# Designing a nanobody against bacterial ribosomal protein uL23

The binder covers a surface of uL23, a large ribosomal subunit protein, where exposed hydrophobic side chains lie between positively charged patches, with a small polar area alongside.

Target sequence: MDARDILIRPLITERTTELMAEGKYVFVVAKAANKIEISKAVSDIFKVKVESVNTVNVLGKVKRMGRSIGKRSDYKKAIVKLAAGETIEFFEA

Starting nanobody: DVQLVESGGGLVQPGGSLRLSCAASESLDDDDQLAWYRQGPGEQRELVAVIYYSGKTKYADSVKGRFTISRDNAKNMVYLLMSNLRPEDTAVYYCNRFWETPWGQGTQVTVSS

Predicted structure:
Amino acid sequence: MDARDILIRPLITERTTELMAEGKYVFVVAKAANKIEISKAVSDIFKVKVESVNTVNVLGKVKRMGRSIGKRSDYKKAIVKLAAGETIEFFEA
Amino acid sequence: DVQLVESGGGLVQPGGSLRLSCAASESLDDDDQLAWYRQGPGEQRELVAVIYYSGKTKYADSVKGRFTISRDNAKNMVYLLMSNLRPEDTAVYYCNRFWETPWGQGTQVTVSS
């Protein structure tokens, strides 16, 4: 599986931004991807050393859409711990 | 998933002001950080500003002090107040959840005498 097919996008929230101070970075990943594939993809794309990877399957949230109810898609996230001194920057300003 | 629709663009003289709006099709929550991007003629799309659910903001260096992003969580709205506009601010402006796709149609801002 290609690295671009494994890492779908970074997952950036206030909570995950706090994790960046601990050297942890969160991504939405392909549901079929395993920890080894994710580690290699992050290393290859960002040119960083990965210490560990943990994955979580997340149920999509139910959302109000006027008078009806919708559901966001389920997804898999990966919490990627980088080796000491490594960082990834997602905002260029 | 959520749809975001930009509006409020137009033609403005250098030094002028303009407020862009972005309306979300569904409720937003603490997973939803919102951003404005822009793409000038022949340019790559660039991040302009981001606002987190809490109201915390960050800006591209090129717009700091001139642009203000804000959000109204109750109305599912995001705004970009642009002041002291320059010709280089001319672009199509896009609103989306930070790092999300696909992009909407955008709203054209043209700064010209």

The structures, and every verdict on whether binding rises, falls or holds, come from computation rather than measurement. Numbering is sequential along each chain, not an antibody scheme. Each candidate makes replacements in the incumbent, the best nanobody so far, and is compared with it.

## The charged and polar contacts

With E100K in CDR3, predicted affinity is lower. The binder's Glu100 forms a salt bridge with target Arg9, whereas the lysine variant has no reliable pose. Putting a positive charge beside that arginine probably causes repulsion.

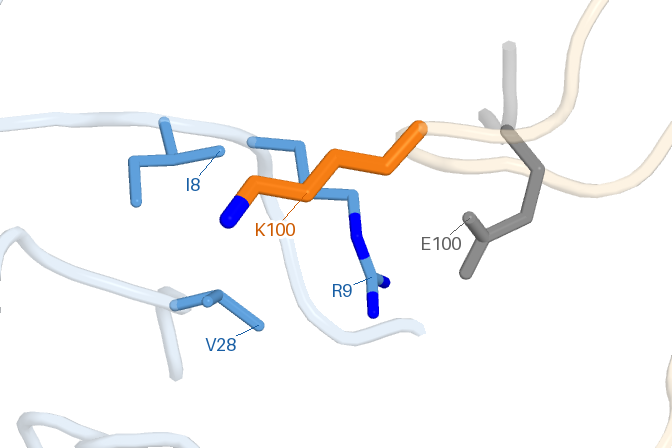
E100K overlaid on the earlier pose near target Ile8 and Arg9, with the old side chain gray, the new one orange and target residues blue. Only one of the repeated predictions is pictured each time, with dashes for its possible hydrogen bonds; the text counts only contacts that most of the models share.

Together, K58M, R97E and W99I are predicted to weaken binding. In the incumbent, Lys58 rests on target Phe91, Arg97 sits near target Arg72, and Trp99 lies against target Pro10 and Phe90. Lost tryptophan surface could matter, but the candidate cannot be placed confidently and no replacement is isolated.

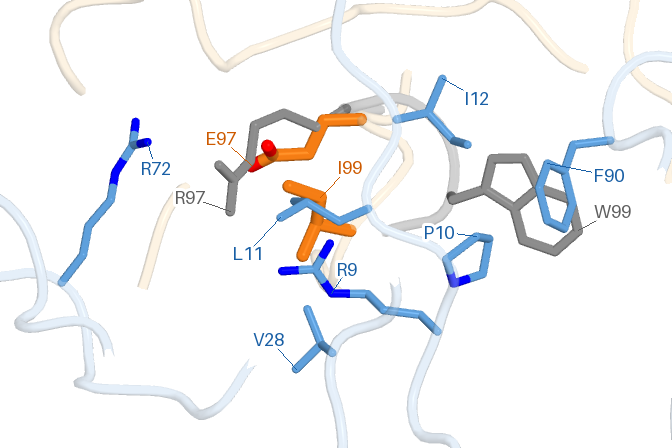
W99I and R97E overlaid on the earlier pose near target Arg9, Pro10, Arg72 and Phe90.

Y52K in CDR2 is expected to reduce affinity sharply. The binder's Tyr52 lies against target Thr13 and Glu14, and lysine leaves no dependable pose. A broad ring apparently offers more here than a possible charge pair with the glutamate.

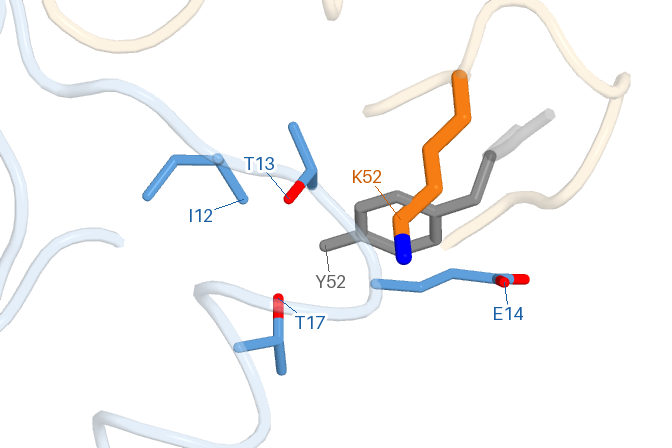
Y52K with target Ile12, Thr13, Glu14 and Thr17.

For D29N in CDR1, predicted binding is reduced. The binder's Asp29 pairs with target Lys61 and Lys63. Asparagine has a similar shape but no charge, so lost attraction is a likely cause, although its pose is uncertain. The starting design remains the incumbent.

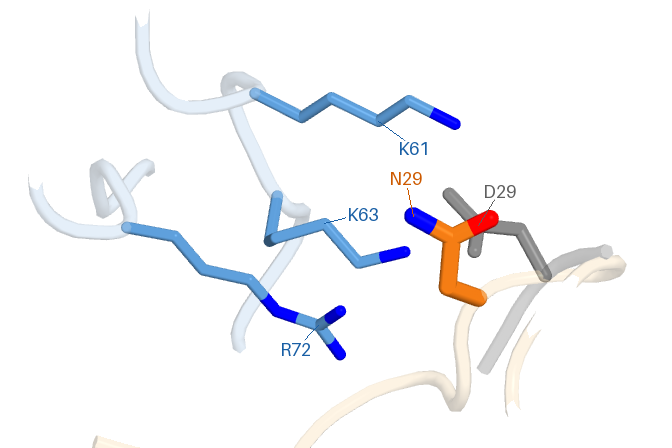
D29N overlaid on the earlier pose near target Lys61, Lys63 and Arg72.

## CDR1 and the central hydrophobic patch

The combination S27W, Q33T and K58F is predicted to strengthen binding and becomes the incumbent. Where Ser27 made backbone hydrogen bonds to target Lys63 and Arg72, Trp27 spreads across both and reaches Met65, Gly70 and Lys71. Binder position 33 trades contact with target Thr13 for a hydrogen bond to the Ile12 backbone, and Phe58 puts a ring against target Phe91. The binder's Asp29 also switches its salt bridges to target Arg72. Added packing plausibly helps, but the credit cannot be divided.

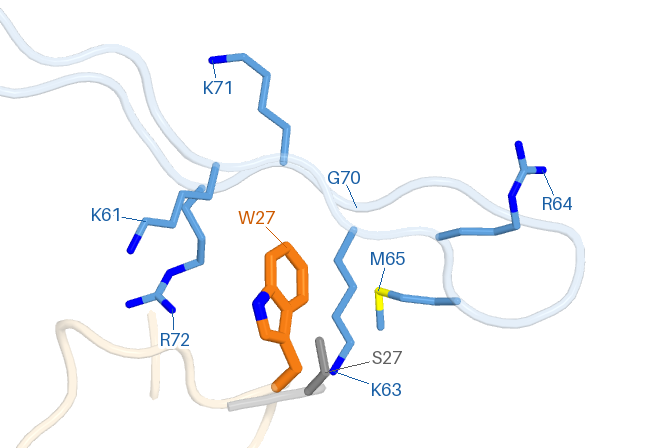
S27W with target Lys63, Met65, Gly70, Lys71 and Arg72.

Predicted affinity is lower with D31Y. The binder's Asp31 touches target Thr13 and pairs with Lys61, while tyrosine lies against target Leu11 and Tyr75. The new packing seemingly does not make up for the contacts surrendered.

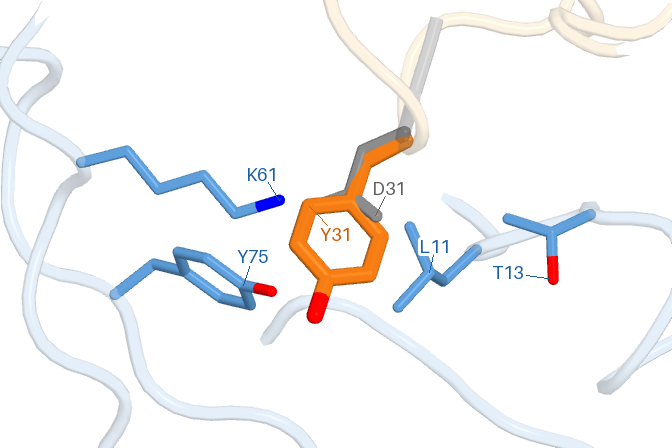
D31Y with target Leu11, Thr13, Lys61 and Tyr75.

R97L leaves predicted binding essentially unchanged, so it is not kept. The binder's Arg97 sits near the like charges of target Arg9 and Arg72, and leucine makes no consistent contact. Any repulsion there appears to cost little.

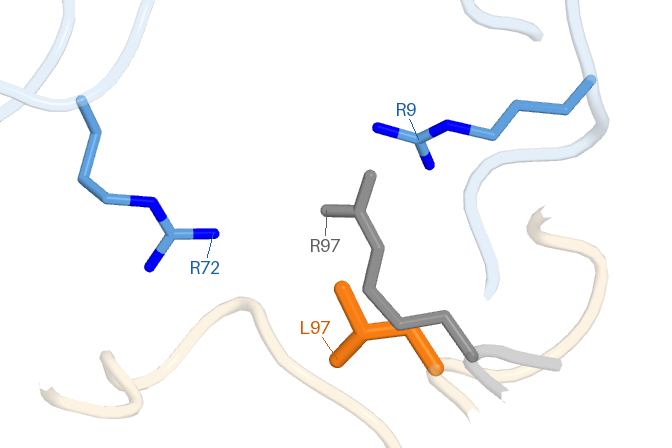
R97L with target Arg9 and Arg72.

Pairing F58L with F98Y is expected to reduce affinity. Both binder phenylalanines touch target Phe91, but Leu58 loses steady contact and Tyr98 keeps only target Ile12. Binder Val50 also leaves Phe91. Uncovering that ring may explain the result, though neither replacement can be blamed alone.

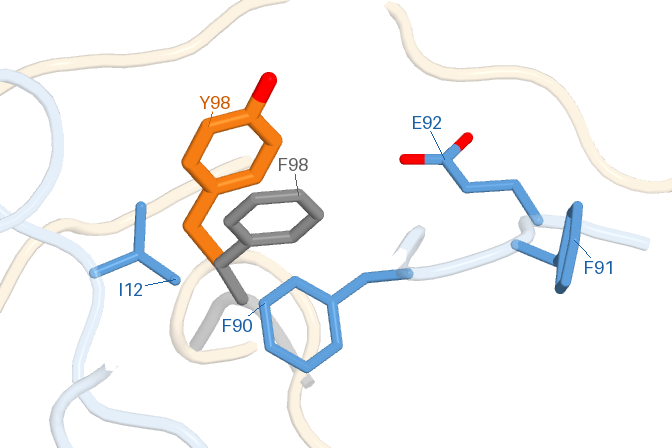
F98Y with target Ile12, Phe90, Phe91 and Glu92.

## Around Glu14, Lys61 and the arginines

With K56N in CDR2, predicted affinity is about the same. The binder's Lys56 lies against target Glu14, and asparagine keeps that contact while adding a hydrogen bond. An exposed bond competes with water, which may be why it brings no clear gain.

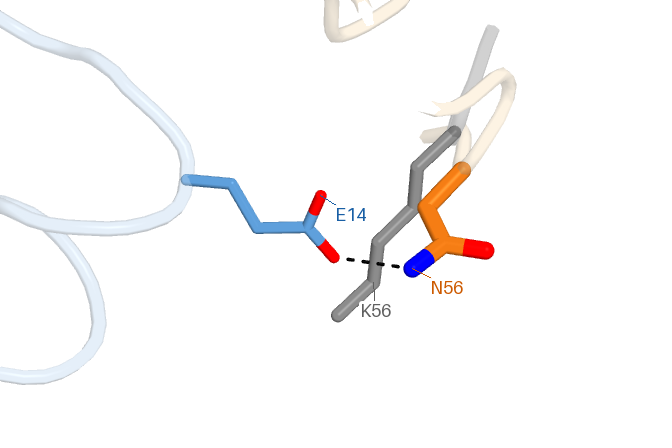
K56N with target Glu14.

D30E likewise makes little difference to predicted binding. Either acid pairs with target Lys61, although binder Asp31 loses its own bridge to that lysine. The site seems to tolerate the extra length, and the incumbent stays.

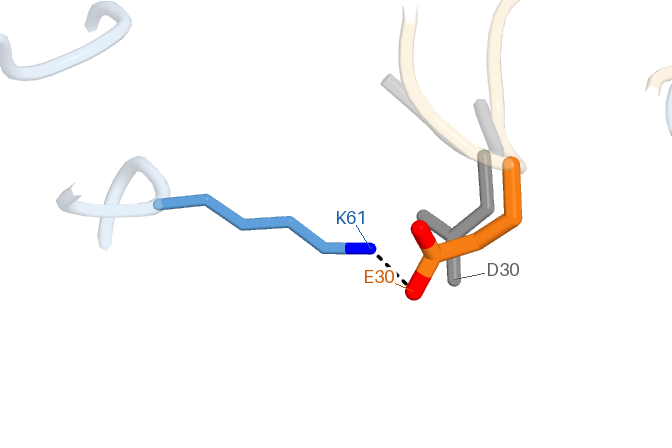
D30E with target Lys61.

D32E with W99L is predicted to weaken binding greatly. In the incumbent, Asp32 pairs with target Arg72, while Trp99 covers target Pro10 and Phe90 and hydrogen bonds to the latter's backbone. No trustworthy pose emerges. Shrinking the tryptophan is again a suspect, but the longer acid could also be responsible.

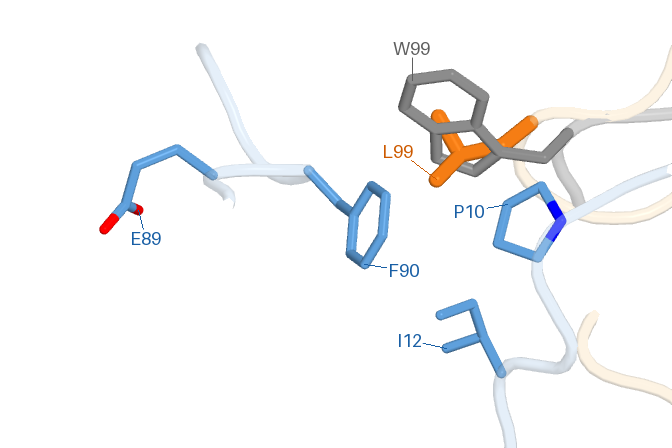
W99L with target Pro10, Ile12 and Phe90.

Predicted binding holds roughly steady with E100S, which is not adopted. Serine only grazes target Arg9, giving up the glutamate's salt bridge. That bridge therefore looks dispensable, suggesting that the earlier lysine suffered from what it introduced.

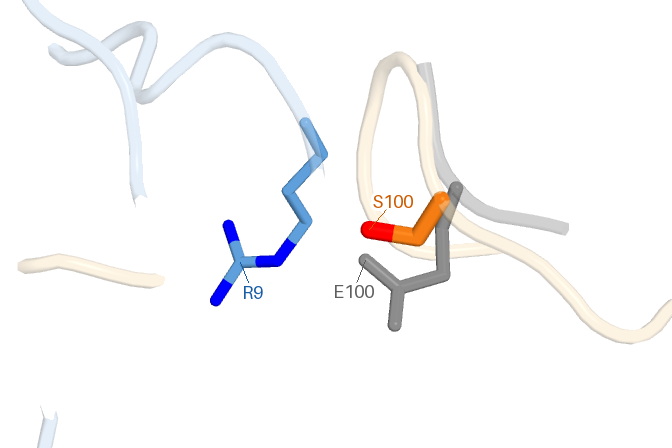
E100S with target Arg9.

E26M in CDR1 is expected to enhance affinity and is carried forward. By now the binder's Glu26 hardly reaches target Arg72, whereas methionine lies against it. An arginine has a hydrocarbon stem and a flat head, and covering these may be worth more than a loosely placed acid. The gain comes despite binder Asp31 losing its bridge to target Lys61.

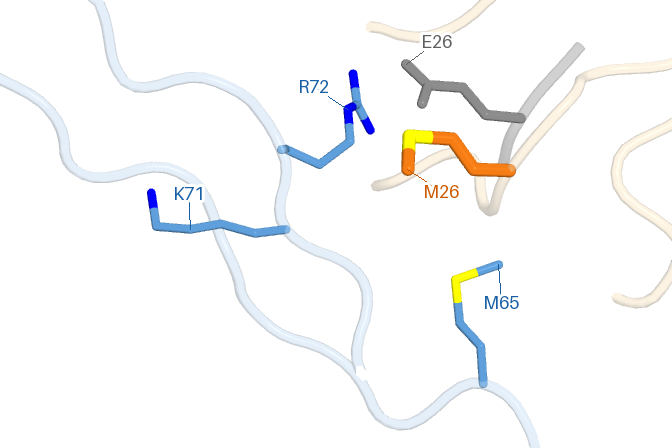
E26M with target Met65, Lys71 and Arg72.

## CDR2 and the surface around Ile12 and Phe91

Predicted affinity is higher with S54G and K56R, and both join the incumbent. Gly54 hydrogen bonds to target Glu14 through its backbone, replacing the serine's bond, and position 56 goes from brushing target Glu14 to brushing Thr17. Binder Tyr52 gains contact with target Ile12, and binder Asp1 with target Ser73. The loop may be settling better, but the two replacements are not separated.

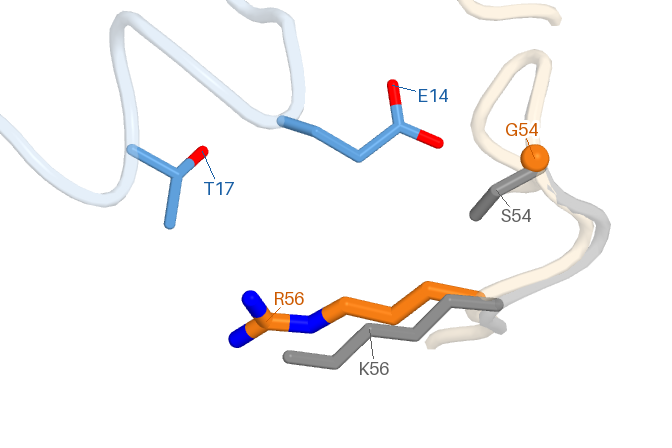
S54G and K56R with target Glu14 and Thr17.

F98V in CDR3 lowers predicted affinity. The binder's Phe98 spans target Ile12 and Phe91, but valine reaches only Phe91, and neighboring Trp99 loses its hydrogen bond to the target's Phe90 backbone. Valine is probably too short to cover the patch.

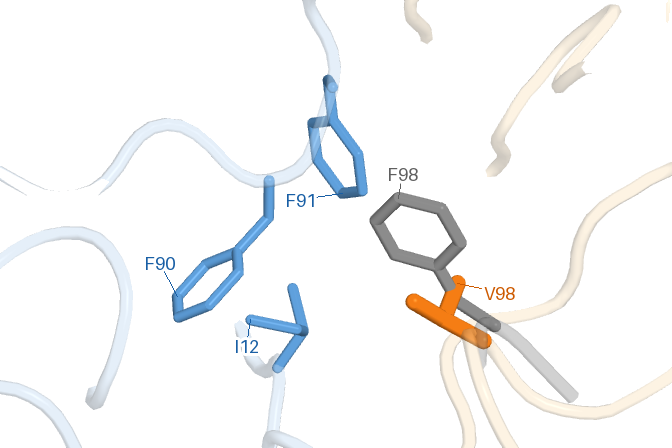
F98V with target Ile12, Phe90 and Phe91.

With G55D, predicted binding is improved, giving a new incumbent. The binder's Gly55 scarcely touches target Glu14, and aspartate has no stable target contact, so direct contacts do not explain the gain. Binder Tyr53 now lies against target Ile12 and Thr13, hinting at an effect on CDR2 shape, although binder Asp1 and Asp29 lose their bridges to target Arg72.

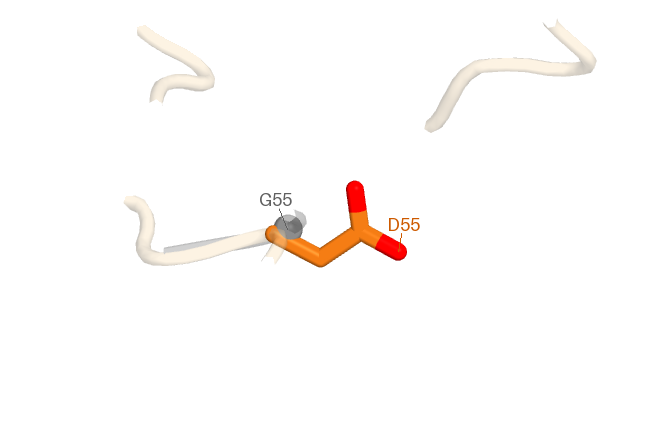
G55D, with the old binder overlaid on the new pose and no target residue close enough to draw.

Combining F58L, F98L and E100D is predicted to weaken binding. Leu58 keeps target Phe91 but loses Glu92. Leu98 keeps target Ile12 and Phe91 but loses Pro10 and Phe90. Asp100 preserves the bridge to target Arg9, so the smaller hydrophobic side chains are the likelier cause, though neither is isolated.

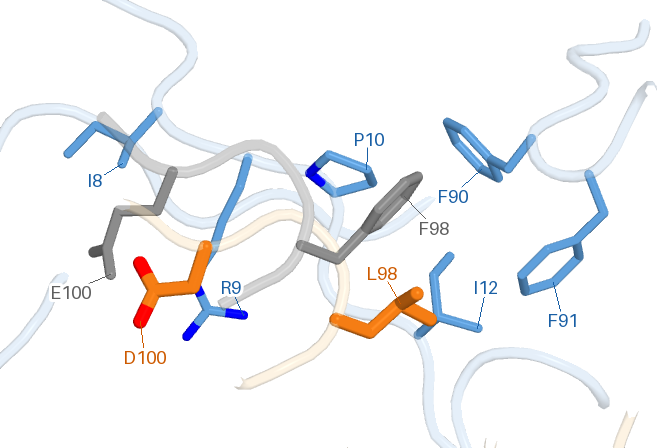
F98L and E100D with target Arg9, Pro10, Ile12, Phe90 and Phe91.

For T33F in CDR1, predicted affinity is far lower. The threonine's hydrogen bond to the target's Ile12 backbone gives way to a ring against target Pro10, Ile12 and Phe91. Binder Phe98 loses target Ile12, and binder Trp99 loses target Ile45, so the new ring appears to crowd CDR3 out of its contacts.

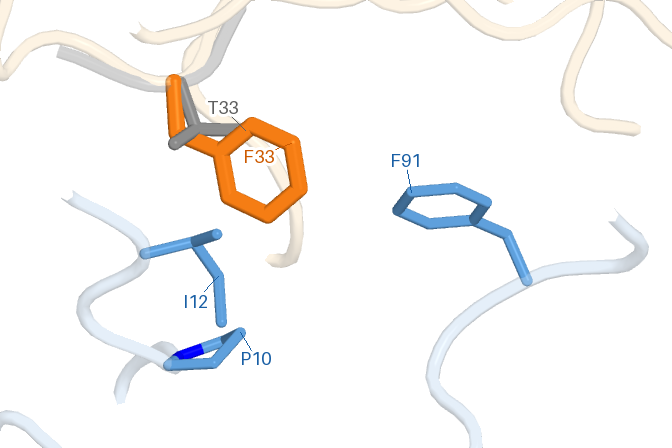
T33F with target Pro10, Ile12 and Phe91.

## The whole interface

The best design is the G55D candidate, which also carries E26M, S27W, Q33T, S54G, K56R and K58F. Its modelled interface is confident, and its predicted binding is far better than the starting nanobody's.

Final nanobody: DVQLVESGGGLVQPGGSLRLSCAASMWLDDDDTLAWYRQGPGEQRELVAVIYYGDRTFYADSVKGRFTISRDNAKNMVYLLMSNLRPEDTAVYYCNRFWETPWGQGTQVTVSS

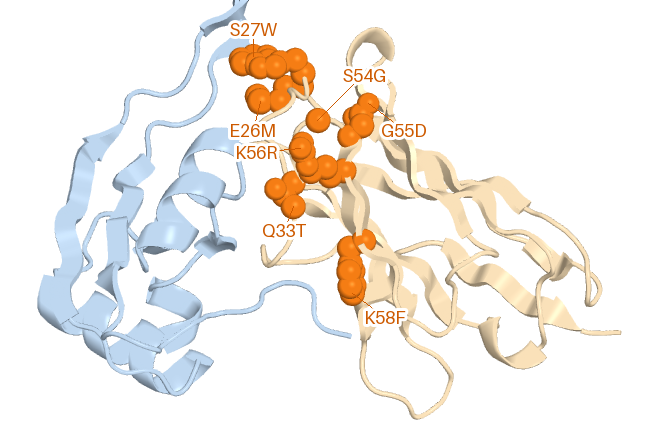
The final complex, with the target pale blue, the binder pale orange and side chains that differ from the start as orange spheres.

The predictions favor aromatic coverage of the target's Pro10, Ile12, Phe90 and Phe91, supplied by binder Tyr52, Phe58, Phe98 and Trp99, with Tyr53 extending toward target Thr17. Binder position 33 suits a small polar residue that can hydrogen bond to the target's Ile12 backbone.

At the basic patch, they favor packing as well as charge: binder Met26 and Trp27 lie against target Arg72, while binder Asp29 and Asp32 pair with target Lys61 and Arg72, respectively. In CDR2 they favor Gly54, Asp55 and Arg56, possibly through loop shape.

The things to avoid, by these predictions, are lysine at binder positions 52 or 100, neutralizing Asp29, large rings at 31 or 33, and shrinking Phe98. Smaller residues at 58 and 99 also look unfavorable, though they were tried only alongside other replacements.